Designing a minibinder against a flavodoxin domain

The starting design is a 74-residue helical minibinder that rests its first two helices against a flavodoxin domain-containing protein from Verrucomicrobiota. All structures and effects described here come from comparing computer predictions, and none is measured.

Target: MKLTVIYGTETGNCKGVAAKVAKKAEKNGVEIEVLDFADYDVDQLASIDNPLLIIISTWDDGAPPPKCVESFNKLMAREEALTNLHYTVLALGDTEYPLFCECGKQVDAKLSELGATKLLERTDLGSEFMVTYIGWSKRFWKTLAGVFGKTA

Starting binder: NEEEEDDEDYSPEELREYVRYIRQLNARLTRNVPISTAIAIYERILRQFIADNVPRRLRQTLIDMIEDLRRRQQ

Binder residues Y18, I22, L25, I45, F49 and V54 cover a hydrophobic patch around target V131 and I134. Salt bridges surround it, joining binder E14, E17, R44 and D52 to target K24, K20, E128 and R139, respectively. Each candidate mutates the baseline, the best design so far.

The first candidate combines D9T, in the N-terminal loop, with R28L, in helix 1. Computed binding goes down. D9 had a backbone hydrogen bond to target K24, while R28 only grazed target S127. The mutant has no reliable placement, so its contacts cannot explain the drop.

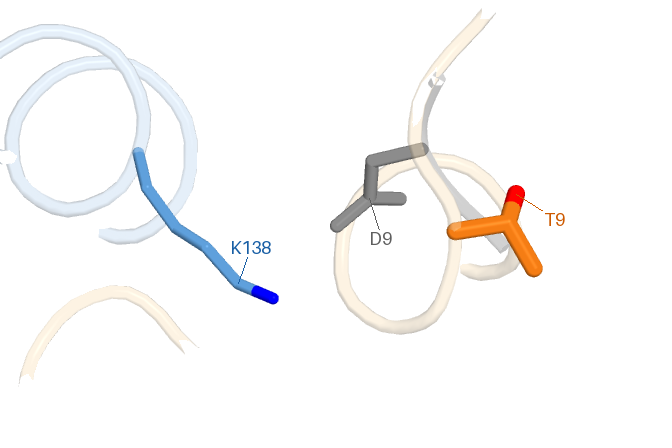
D9T overlaid on the earlier pose near target K138, with the old side chain gray, the new one orange and target residues blue. Dashes in these pictures mark polar contacts in a single prediction; the text follows the consensus of the predictions, so the two can differ.

Next come E14I and L25I in helix 1, with I41T in helix 2. Computed binding falls sharply, and the pose is uncertain. Isoleucine cannot replace E14's salt bridge to target K24, and the other mutations reshape side chains lying against target E128.

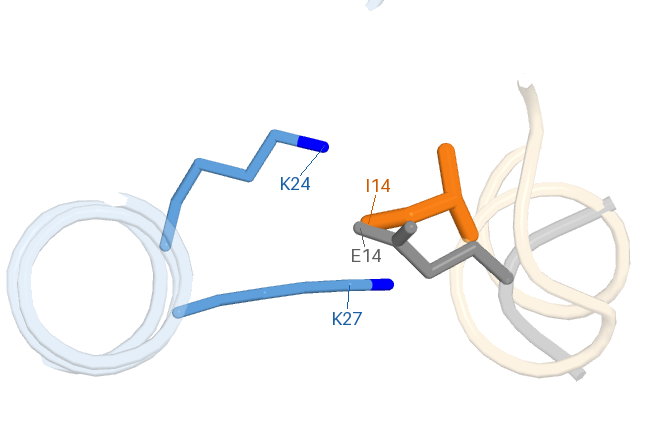
E14I overlaid on the earlier pose, with target K24 and K27.

With the loop mutations Y10F and N53R, computed binding goes up. Y10 only brushed target I134 and K138, whereas F10 settles against I134, plausibly because a ring without a hydroxyl suits that nonpolar surface. R53 keeps the backbone hydrogen bond to target K138, and binder D9 gains contact with that lysine. Both mutations enter the baseline.

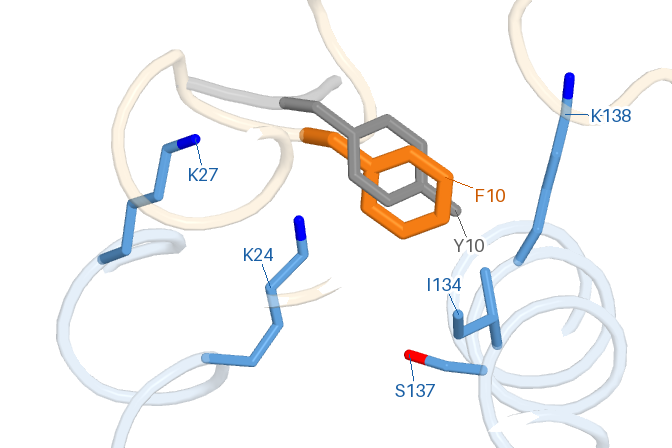
Y10F with target K24, K27, I134, S137 and K138.

Pairing D6E in the N-terminal loop with F49Y in helix 2 lowers computed binding. Y49 stays against target I134 and hydrogen-bonds to the backbone of target V131, but the longer E6 loses D6's salt bridge to target K138. Binder E14 also loses a bridge to target K27. One new hydrogen bond apparently does not compensate.

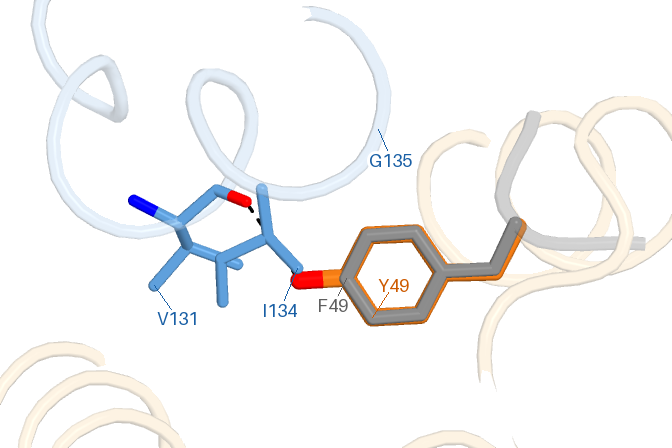
F49Y with target V131, I134 and G135.

The helix mutations E14Y, Y21D and D52M send computed binding far down, leaving no trustworthy pose. E14 had paired with target K24 and K27, and D52 with target R139, and neutral replacements cannot form those salt bridges. Y21's ring, which lay against target K20 and M130, goes too.

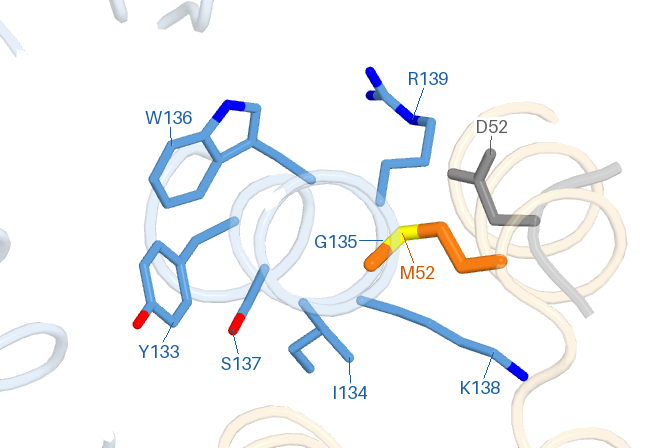
D52M overlaid on the earlier pose, with target residues Y133 through R139.

For D6Q with E17W, the latter in helix 1, computed binding drops steeply. The original acids paired with target K138 and K20. No dependable pose emerges, but lost charge complementarity is a reasonable suspect.

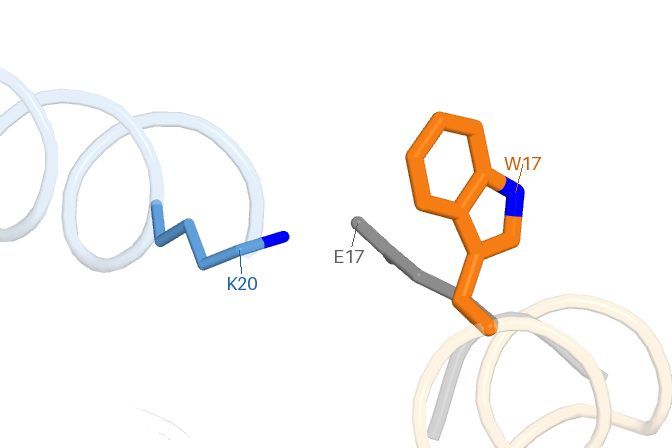
E17W with target K20.

Combining E17N with V54E, in the loop after helix 2, brings a large fall in computed binding and an uncertain pose. Asparagine gives up the salt bridge to target K20. Glutamate puts a charge where valine lightly met target I134, G135 and K138, which may be costly beside a hydrophobic patch.

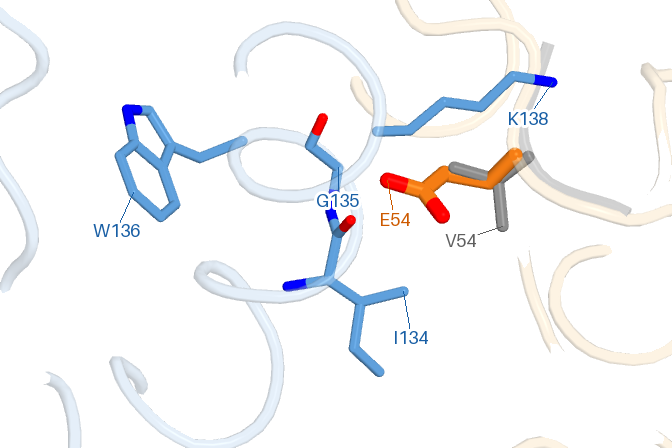
V54E overlaid on the earlier pose, with target I134, G135, W136 and K138.

Under D6E and D52F, computed binding declines. F52 lies across target G135, K138 and R139 but cannot reproduce aspartate's salt bridge to R139, and E6 only skims target K138. Added surface contact seems a poor trade for these charge pairs.

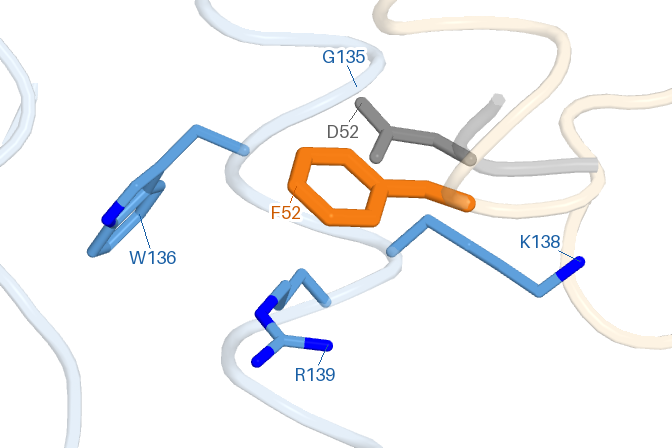
D52F with target G135, W136, K138 and R139.

D6S with I45L, in helix 2, takes computed binding down a long way. Serine loses the bridge to target K138, while leucine keeps target E128 and V131 but lets go of T132. The whole binder shifts, moving D9's backbone hydrogen bond from target K24 to K138 and breaking E14's bridge to target K27.

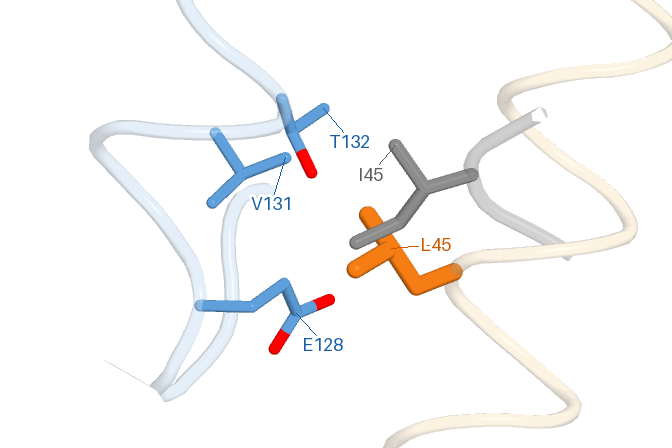
I45L with target E128, V131 and T132.

The pair L25I and R53Y cuts computed binding heavily. I25 still meets target E128 and V131, and Y53 retains the backbone hydrogen bond to target K138. The contacts do not account for this loss.

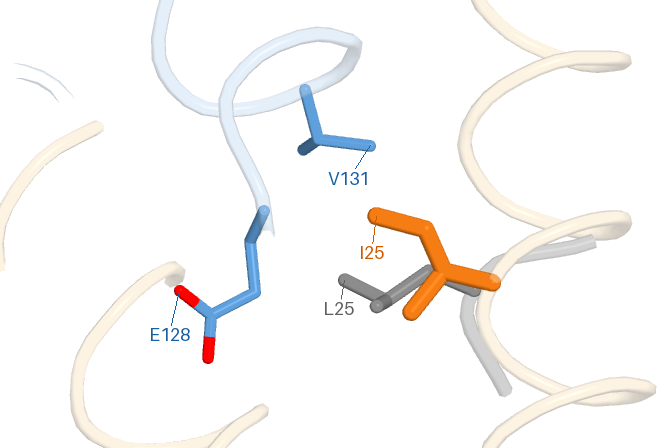
L25I with target E128 and V131.

When the loop mutations S11F and R53Q accompany I45L, computed binding goes down. F11 makes fuller contact with target K27 than serine did, but binder E14 loses its bridge to that lysine. Q53 keeps its backbone bond. L45 holds target V131 while losing E128 and T132, suggesting that isoleucine's branching fits here better.

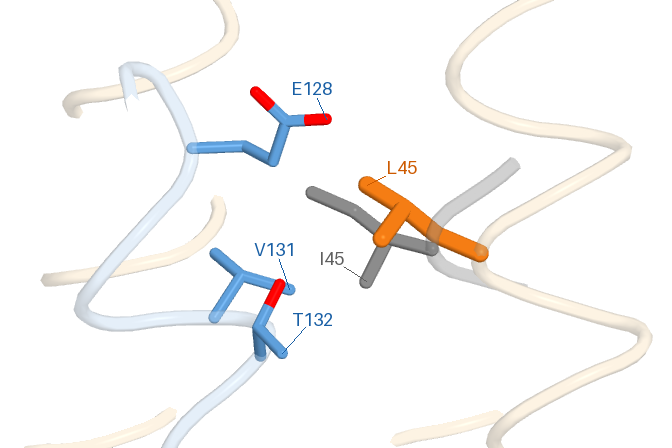
I45L with target E128, V131 and T132.

Another candidate carries E8F in the N-terminal loop, R44G in helix 2 and L58K in helix 3. Computed binding plunges, and the placement is unresolved. E8 had no stable contact, but glycine removes R44's salt bridge to target E128 and may loosen the helix. Lysine adds charge where L58 grazed target I134.

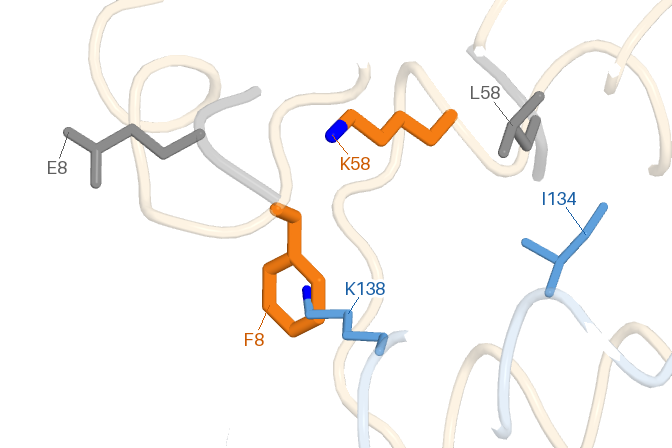
E8F and L58K overlaid on the earlier pose, with target I134 and K138.

E8L and F10R together reduce computed binding greatly, with no convincing pose. F10 had rested on target I134, and arginine probably suits neither that nonpolar residue nor the surrounding lysines.

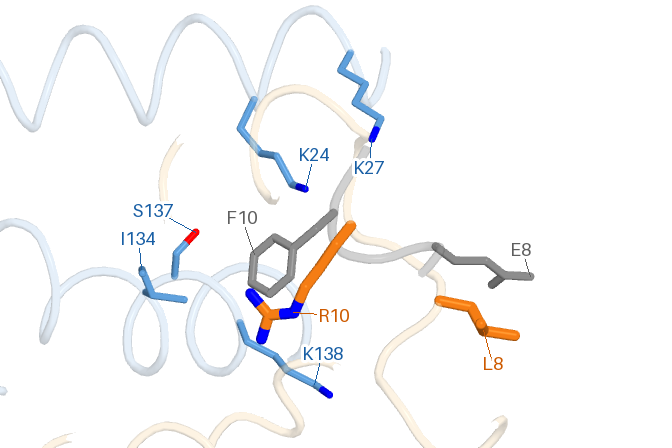
F10R and E8L overlaid on the earlier pose, with target K24, K27, I134, S137 and K138.

With I22L in helix 1, plus R53G and V54L, computed binding moves down. L22 still meets target V131, G53 keeps the backbone bond, and L54 presses more fully on target G135 and K138. Elsewhere, binder I41 and R44 lose target E128, and binder E14 loses target K27, which may outweigh the local gain.

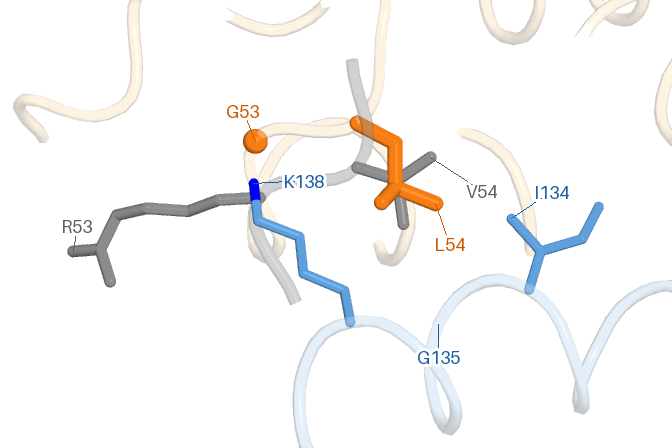
V54L and R53G with target I134, G135 and K138.

Making Y18Q and Y21D in helix 1 raises computed binding. Q18 preserves tyrosine's contact with target I134. D21 gives up the ring's contact with target M130 and replaces a hydrogen bond to target K20 with a salt bridge, while binder E17 switches from K20 to target K23. Engaging another lysine may explain the gain, and the earlier drop involving Y21D may reflect its companion mutations. Both mutations join the baseline.

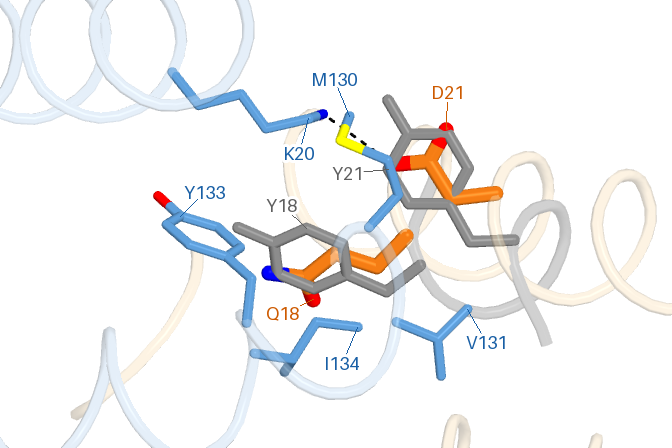
Y21D and Y18Q with target K20, M130, V131, Y133 and I134.

After E14R and R53Q, computed binding is far lower and the pose is in doubt. R53 had bonded to target K138 through the backbone, which glutamine could also do. The charge reversal is the likelier cause, since it turns E14's attraction to target K24 into repulsion.

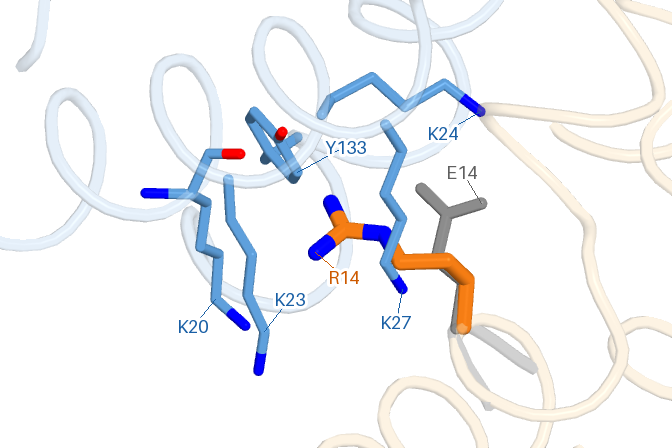
E14R overlaid on the earlier pose, with target K20, K23, K24, K27 and Y133.

The combination of E2S, R53N and V54L lifts computed binding. Position 2, near the N-terminus, has no lasting contact either way, and the restored N53 keeps the backbone bond to target K138. L54 sits firmly against target I134, G135 and K138, which valine only brushed, although binder F49 and L58 lose I134. The larger side chain may help, but V54L also appeared in a candidate that fell, so context seems to matter. All three mutations are kept.

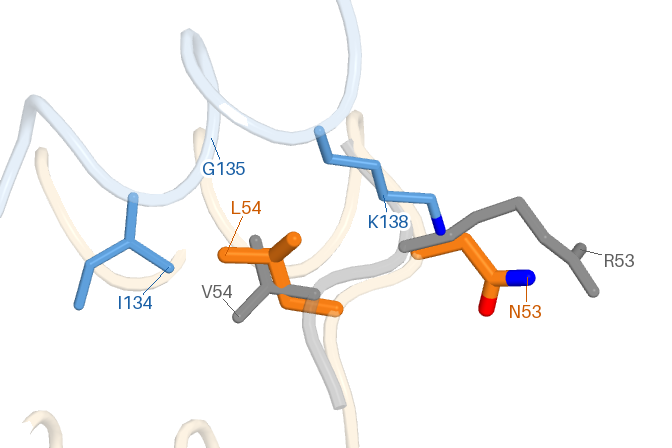
V54L and R53N with target I134, G135 and K138.

This baseline is the best design overall, with a confidently modelled interface and computed binding far above the start. Its net mutations are E2S, Y10F, Y18Q, Y21D and V54L.

Final binder: NSEEEDDEDFSPEELREQVRDIRQLNARLTRNVPISTAIAIYERILRQFIADNLPRRLRQTLIDMIEDLRRRQQ

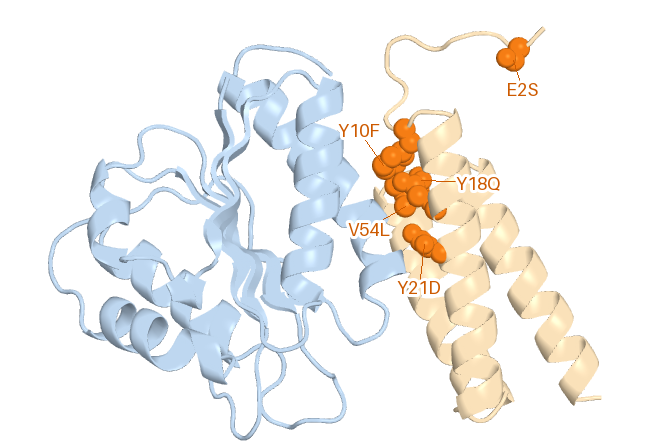
The final complex, with the target pale blue, the binder pale orange and side chains that differ from the start as orange spheres.

The predictions favor a hydrophobic center with a charge-matched rim, though no mutation is tested alone. Binder I22, L25, I45 and F49 cover target V131, with isoleucine at 45 also reaching T132. Binder F10 and L54, joined by Q18, enclose target I134. Around them, binder acids D21, E17, E14, E13, D9 and D52 pair with target K20, K23, K24, K27, K138 and R139, respectively, while binder R44 answers target E128. Position 53 bonds through the backbone with every side chain seen in a reliable pose.

The predictions disfavor removing the acids at binder positions 14, 17 and 52, or placing charges at 10, 54 and 58 beside the hydrophobic patch. They also caution against treating leucine and isoleucine as interchangeable at 25 and 45, where every candidate making the swap has lower computed binding.